# Substitutions in a minibinder designed against the toxin Doc

The target is Doc, the toxin component of a type II toxin-antitoxin system from Maricaulaceae.

Target sequence: MSEDIRLLPLPAILDAYQREMDVTGGARGLRDEGALKSAISRAENKLAYADPPPEIFDLAASIGFGIAKNHPFVDGNKRMTFIASYMMLRINGWYLDATERDATHTMLALADGSLDEAGFLTWLKQWSYRL

Starting binder sequence: QKYKFGENEEDLDRLFFSAMGYLYQFAGSSEAEIYKRAEKFIKENGLSPKQAKLVRAAALAHLTLERLA

This is the structural model for those sequences.
Amino acid sequence: MSEDIRLLPLPAILDAYQREMDVTGGARGLRDEGALKSAISRAENKLAYADPPPEIFDLAASIGFGIAKNHPFVDGNKRMTFIASYMMLRINGWYLDATERDATHTMLALADGSLDEAGFLTWLKQWSYRL
Amino acid sequence: QKYKFGENEEDLDRLFFSAMGYLYQFAGSSEAEIYKRAEKFIKENGLSPKQAKLVRAAALAHLTLERLA
């Protein structure tokens, strides 16, 4: 088992979504539950089957990019891209130390397609630190 | 009374989410106020340098999420 890596379960993501929408607002709901499950399954499959085994950053990039690309929520997809990526890092002992402006720009670039998954992975590696 | 946290992974997770919950009380405040509140939380809880980094990360998360809303 590579590094005892923990994955975000669907209920944790949905719980975080509800809390975030309570705080910062917007239209609520899942536009496409299958799209969210697909983004989660992609990270699960990487952890289970990838060779070489993934690093934590690969999984964080995968779930975040998957949400940005698949647009599973009615509103809040940019926020959930950030939250899911950040939570994946956090539950595995890492934290993100970037400026809020840079993090915002990065999420907007994922959303508009100007940043791909590889670019997002590079950014996560550059600005994530072990606690 | 100071709030005490350990440094194992579970306690660090609790600290992060406690800091997020604390900062939600100040939603809509300026960036300067959010960082000021994070520093106050660090000081009042007597947090270690490692724990303090985590609380500042919570402030980053709070502000990023507000910018994205």

All structures and binding outcomes here are computed predictions, with no experimental support.

## Helix 2 and the interface periphery

Changing tyrosine 35 to arginine, in binder helix 2, is predicted to weaken binding. The tyrosine forms a hydrogen bond with target Glu100. Although arginine could in principle pair with that carboxylate, the variant has no reliable modelled placement on Doc. This suggests that a flexible cation cannot replace a hydroxyl held on a rigid ring.

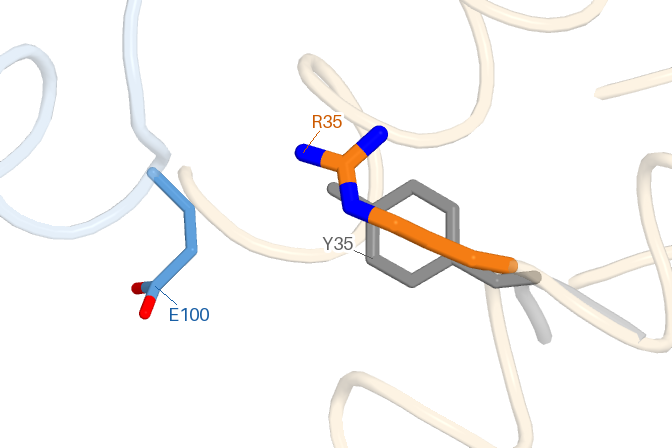
Tyrosine 35 to arginine near target Glu100, with the old side chain in gray, the new one in orange and the target in blue. These views use one predicted model apiece and draw its polar contacts as dashes; the text counts only contacts that most of the models share.

The substitution of glutamine 25 to serine, in helix 1, leaves predicted binding essentially unchanged. Neither side chain keeps a steady contact with the target, which probably explains the tolerance. Binder Tyr24 gains a hydrogen bond to target Glu20 without evident benefit, and the starting design remains the running best.

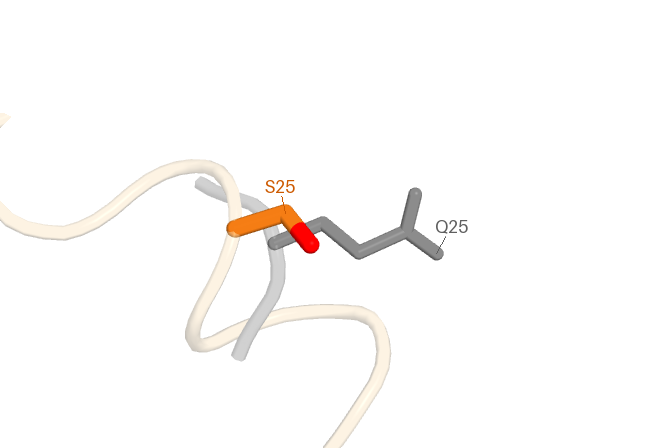
Glutamine 25 to serine, with no target residue near enough to be drawn.

## The binding face of helix 3

A variant changing lysine 50 to methionine, early in helix 3, ranks lower. The lysine rests against target Leu131, seemingly a good partner for methionine, yet the modelled complex becomes uncertain. That nonpolar contact does not explain the preference for lysine.

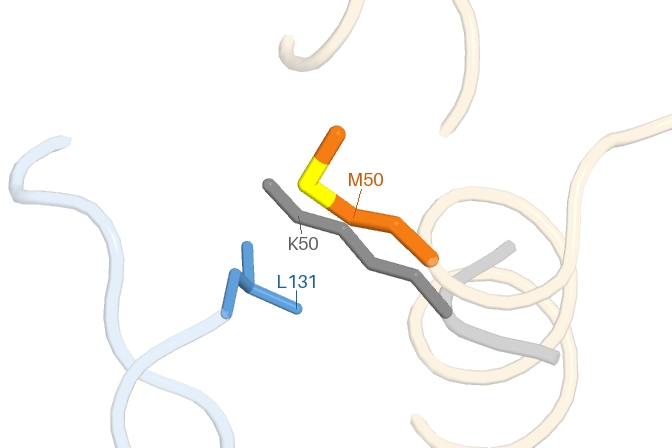
Lysine 50 to methionine, beside target Leu131.

At the other end of helix 3, leucine 68 to serine is predicted to impair binding. The leucine nestles among target Lys78, Arg79, Thr104, Met107 and Leu108, where even the basic residues offer hydrocarbon segments for packing. With serine, no dependable binding mode emerges, plausibly because a small polar group leaves this surface uncovered.

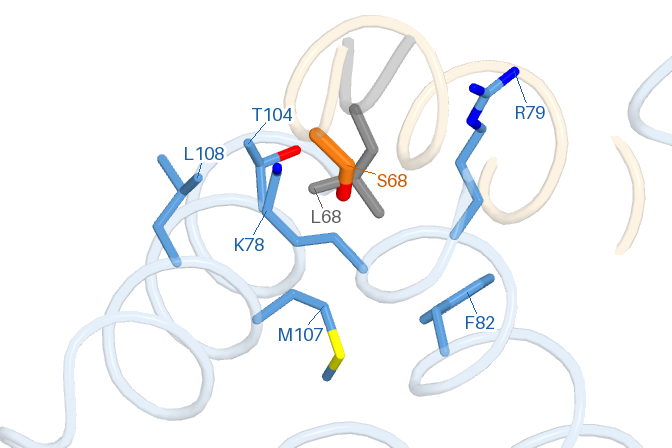
Leucine 68 to serine, superimposed on the earlier design's pose, with target Lys78, Arg79, Phe82, Thr104, Met107 and Leu108.

Midway along the same helix, lysine takes the place of leucine: leucine 60 to lysine is predicted to strengthen binding greatly. The leucine lies against target loop residues Leu96, Ala98 and Thr99 and the adjoining Glu100, whereas the lysine packs against target Asp97 and forms a salt bridge with it.

Elsewhere, binder Ala61 gains contact with target Tyr86 and binder Thr64 with target Glu100, while binder Lys53 and Leu54 lose touch with target Tyr95 and Arg90, respectively. The gain probably comes from giving the loop's carboxylate a positive partner. This variant becomes the running best, and Lys60 is carried forward.

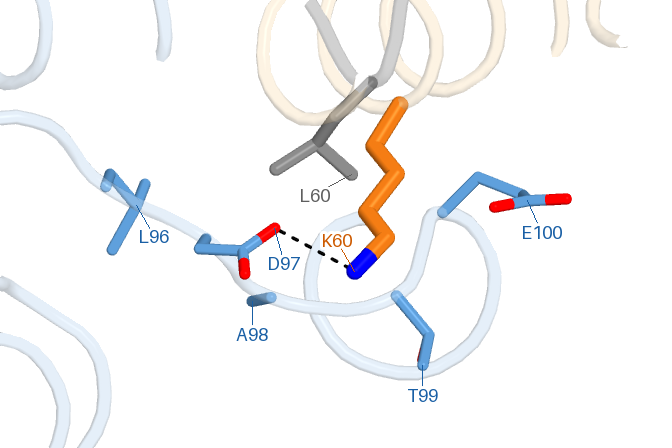
Leucine 60 to lysine, alongside target Leu96, Asp97, Ala98, Thr99 and Glu100.

One helical turn along, changing leucine 63 to lysine makes the design far less likely to bind, by the model. Both side chains lie against target Glu100, but the lysine forms no salt bridge. Binder Lys60 loses its packing against target Asp97, as does binder Tyr35 against Glu100, although binder Phe16 and Leu54 gain contact with target Arg90. The added charge may disturb its neighbours without securing an ion pair of its own.

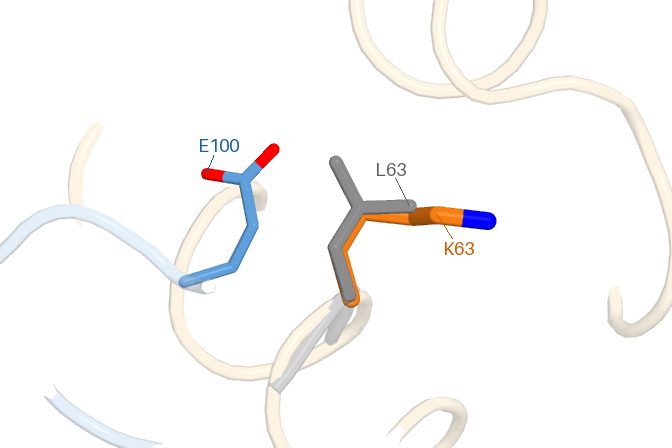
Leucine 63 to lysine, next to target Glu100.

## Contacts from helices 1 and 2

In helix 1, leucine 12 to aspartate is predicted to diminish binding sharply. In the running best, the leucine touches target Leu131. The aspartate instead makes a backbone-mediated hydrogen bond with target Arg90, and binder Tyr35 no longer packs against target Glu100. The polar link appears to be poor compensation for a hydrophobic contact between leucines.

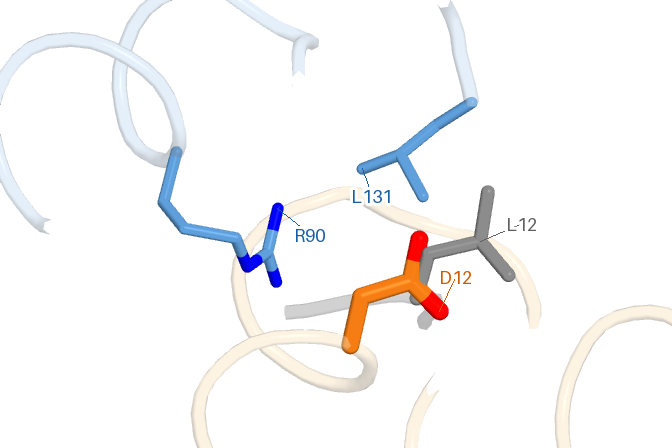
Leucine 12 to aspartate, with target Arg90 and Leu131.

The variant carrying tyrosine 35 to phenylalanine ranks far lower than the running best. The tyrosine both leans on target Glu100 and hydrogen-bonds to it. Phenylalanine, which lacks only the hydroxyl, keeps no stable target contact, and the binder shifts on Doc. Taken with the arginine variant, this suggests that the ring and hydroxyl work together to position helix 2.

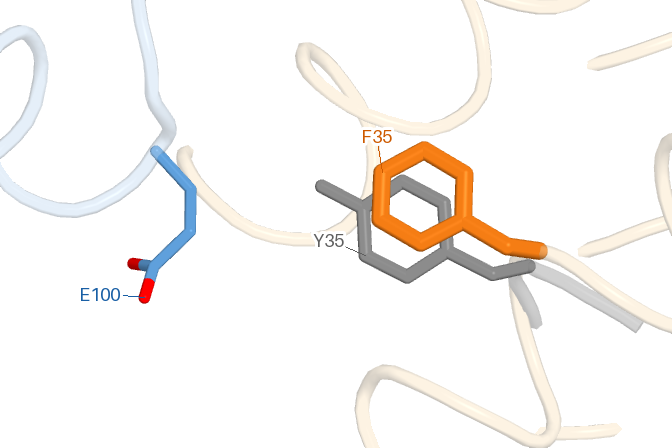
Tyrosine 35 to phenylalanine, near target Glu100.

## Helix 3 from the Phe82 surface to Leu131

Changing leucine 68 to valine is predicted to weaken binding severely. In the running best, the leucine reaches target Lys78, Arg79, Thr104 and Met107, but with valine the model cannot place the binder with confidence. Valine is nonpolar but shorter, and its branched β-carbon is less suited to a helix. Since serine also fares worse, the site seems to need leucine's reach as well as its hydrophobicity.

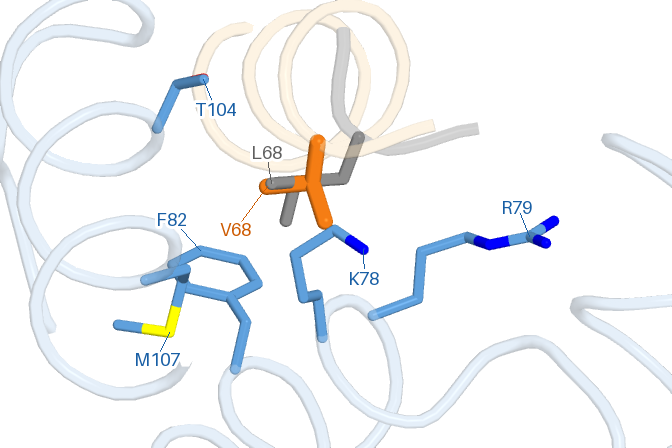
Leucine 68 to valine, overlaid on the earlier design's pose, with target Lys78, Arg79, Phe82, Thr104 and Met107.

With lysine 60 to aspartate, the design ranks much lower. The salt bridge to target Asp97 is no longer possible, and no convincing bound arrangement is found. A likely cause is repulsion, since the substitution brings a carboxylate toward a target segment that already carries Asp97 and Glu100.

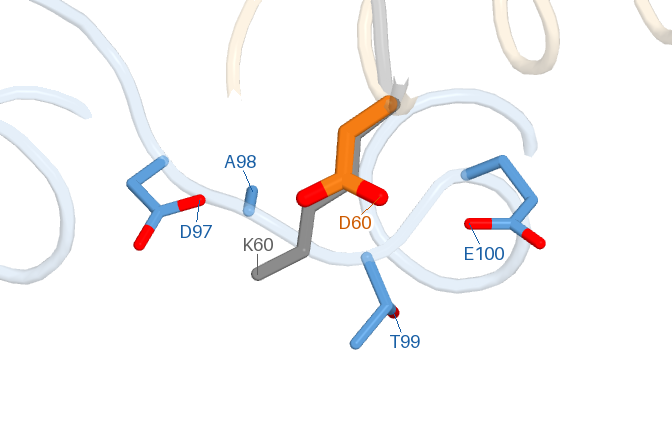
Lysine 60 to aspartate, placed on the earlier design's pose, with target Asp97, Ala98, Thr99 and Glu100.

Also in helix 3, threonine 64 to leucine is predicted to impair binding markedly. The threonine fits against target Phe82, Glu100 and Ala103, while the leucine variant lacks a well-defined position on Doc. The space may be too tight for a larger side chain, even one chemically suited to phenylalanine and alanine.

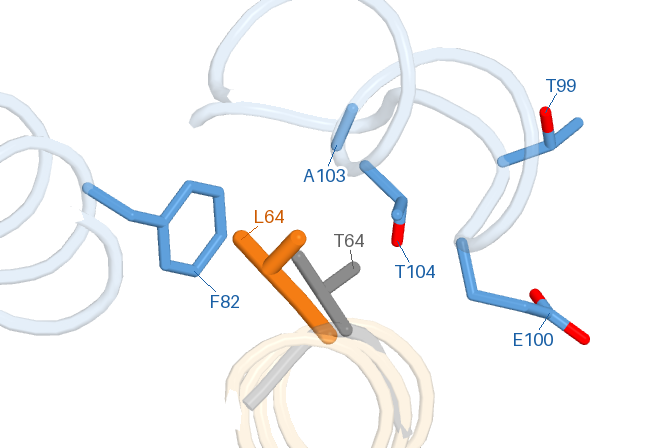
Threonine 64 to leucine, superimposed on the earlier design's pose, with target Phe82, Thr99, Glu100, Ala103 and Thr104.

Nearer the start of that helix, leucine 54 to methionine leaves the design much less likely to bind, according to the model. Methionine keeps the leucine's contacts with target Tyr95 and Leu131 and adds target Arg90, while binder Tyr35 loses its packing against target Glu100. These modest differences do not account for so large a decline.

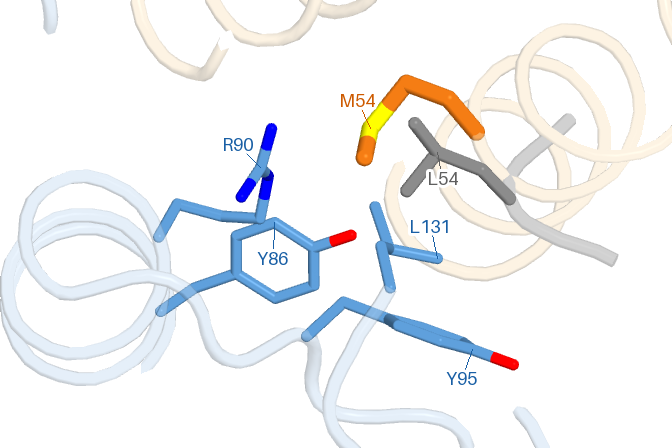
Leucine 54 to methionine, among target Tyr86, Arg90, Tyr95 and Leu131.

## Helix 1 at target Arg90

The substitution of aspartate 13 to asparagine is predicted to improve binding. The aspartate forms a salt bridge with target Arg90, whereas the similarly sized neutral amide hydrogen-bonds to that arginine and packs against it. Binder Leu54 also gains contact with Arg90, and binder Tyr24 gains a hydrogen bond to target Glu20. Closer packing around the arginine may outweigh the lost ion pair.

Binder Tyr35 loses its packing against target Glu100 here too, so that loss alone is unlikely to explain the earlier declines. The variant, with both Asn13 and Lys60, becomes the running best.

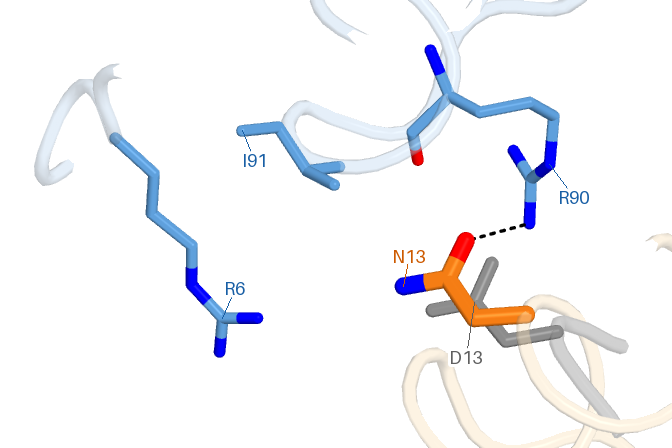
Aspartate 13 to asparagine, with target Arg6, Arg90 and Ile91.

## Helix 3 at target Ile83 and the Asp97 loop

A variant changing leucine 65 to histidine, late in helix 3, ranks far lower. The leucine sits against target Phe82 and Ile83, flanked by target Glu20 and Arg79. With histidine the binding mode is unresolved, perhaps because a flat, polar ring matches this partly hydrophobic site poorly.

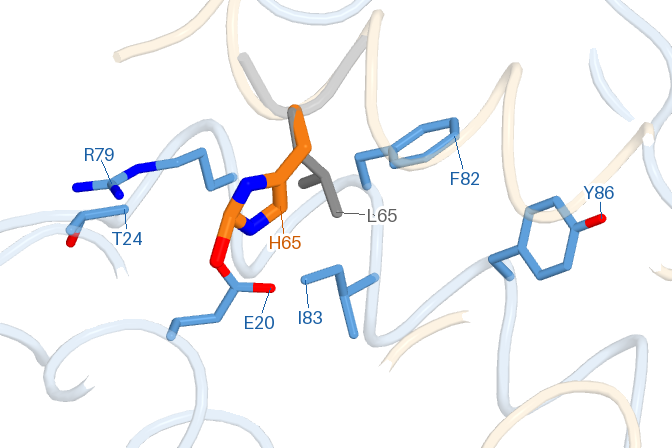
Leucine 65 to histidine, among target Glu20, Thr24, Arg79, Phe82, Ile83 and Tyr86.

Changing lysine 60 to tyrosine is predicted to diminish binding greatly. Tyrosine can donate a hydrogen bond but cannot reproduce the salt bridge to target Asp97, and the model yields no trustworthy complex. Leucine, aspartate and tyrosine all fall well short of lysine here, consistent with a preference for positive charge on a long, flexible side chain.

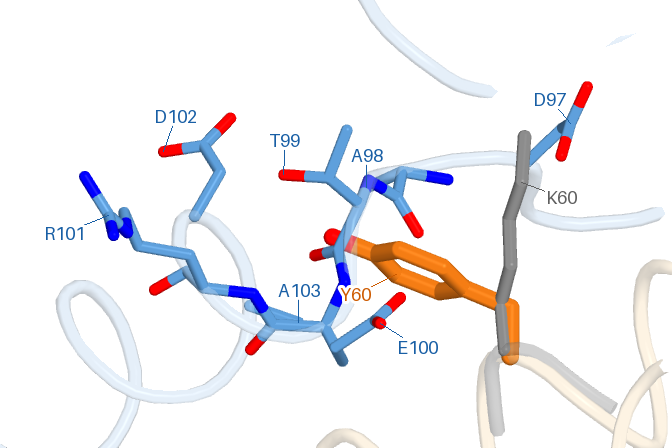
Lysine 60 to tyrosine, overlaid on the earlier design's pose, with target residues Asp97 through Ala103.

After the substitution of leucine 65 to alanine, the design is far less likely to bind, by the model. A methyl group presumably cannot span the leucine's contacts with target Glu20, Arg79, Phe82 and Ile83, and the binder's placement becomes uncertain. Together with the histidine variant, this points to a need for both bulk and nonpolar character.

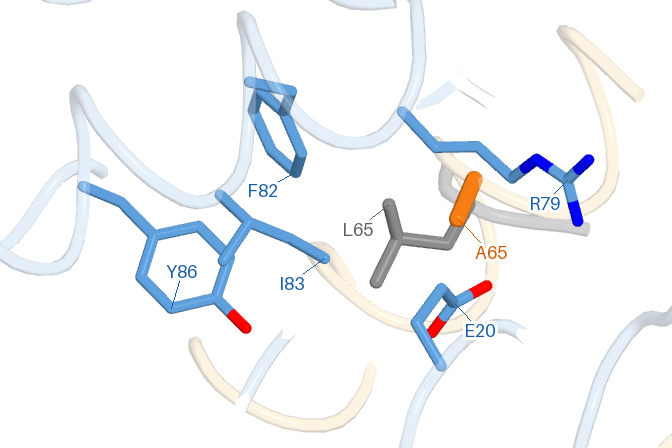
Leucine 65 to alanine, placed on the earlier design's pose, with target Glu20, Arg79, Phe82, Ile83 and Tyr86.

## The interface as a whole

The best design combines leucine 60 to lysine with aspartate 13 to asparagine. It ranks far higher than the starting design, and its interface is predicted with confidence.

Final binder sequence: QKYKFGENEEDLNRLFFSAMGYLYQFAGSSEAEIYKRAEKFIKENGLSPKQAKLVRAAAKAHLTLERLA

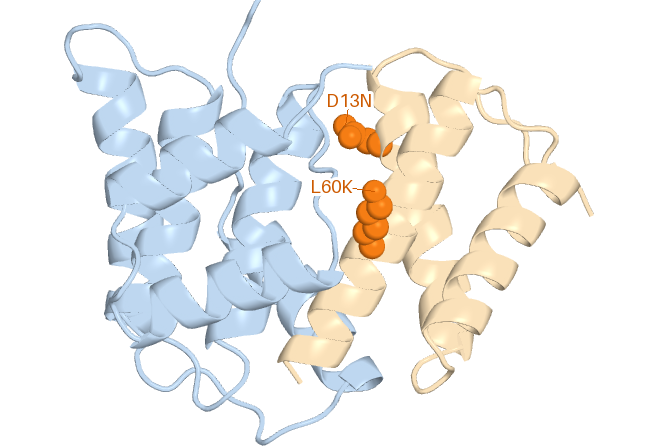
The final complex, with Doc in pale blue, the binder in pale orange and the substituted side chains, Asn13 and Lys60, as orange spheres.

The predictions favor an interface carried mainly by binder helix 3. Leucines at 65 and 68 cover the target surface around Phe82, Ile83 and Met107, a compact threonine at 64 fits beside target Ala103, and lysine at 60 pairs with target Asp97. The other helices supply polar contacts, through tyrosine at 35 to target Glu100 and asparagine at 13 to target Arg90. Around target Leu131, binder Leu12, Lys50 and Leu54 are each preferred to the single alternative tried, while position 25 accepts glutamine or serine.

The predictions disfavor shorter or more polar residues at 65 and 68, leucine at 64, an acidic or aromatic residue at 60, methionine at 50 or 54, and loss of the hydroxyl at 35. They also caution against adding a charge merely because an opposite one lies nearby, since arginine at 35, lysine at 63 and aspartate at 12 all rank lower than the residues they replace.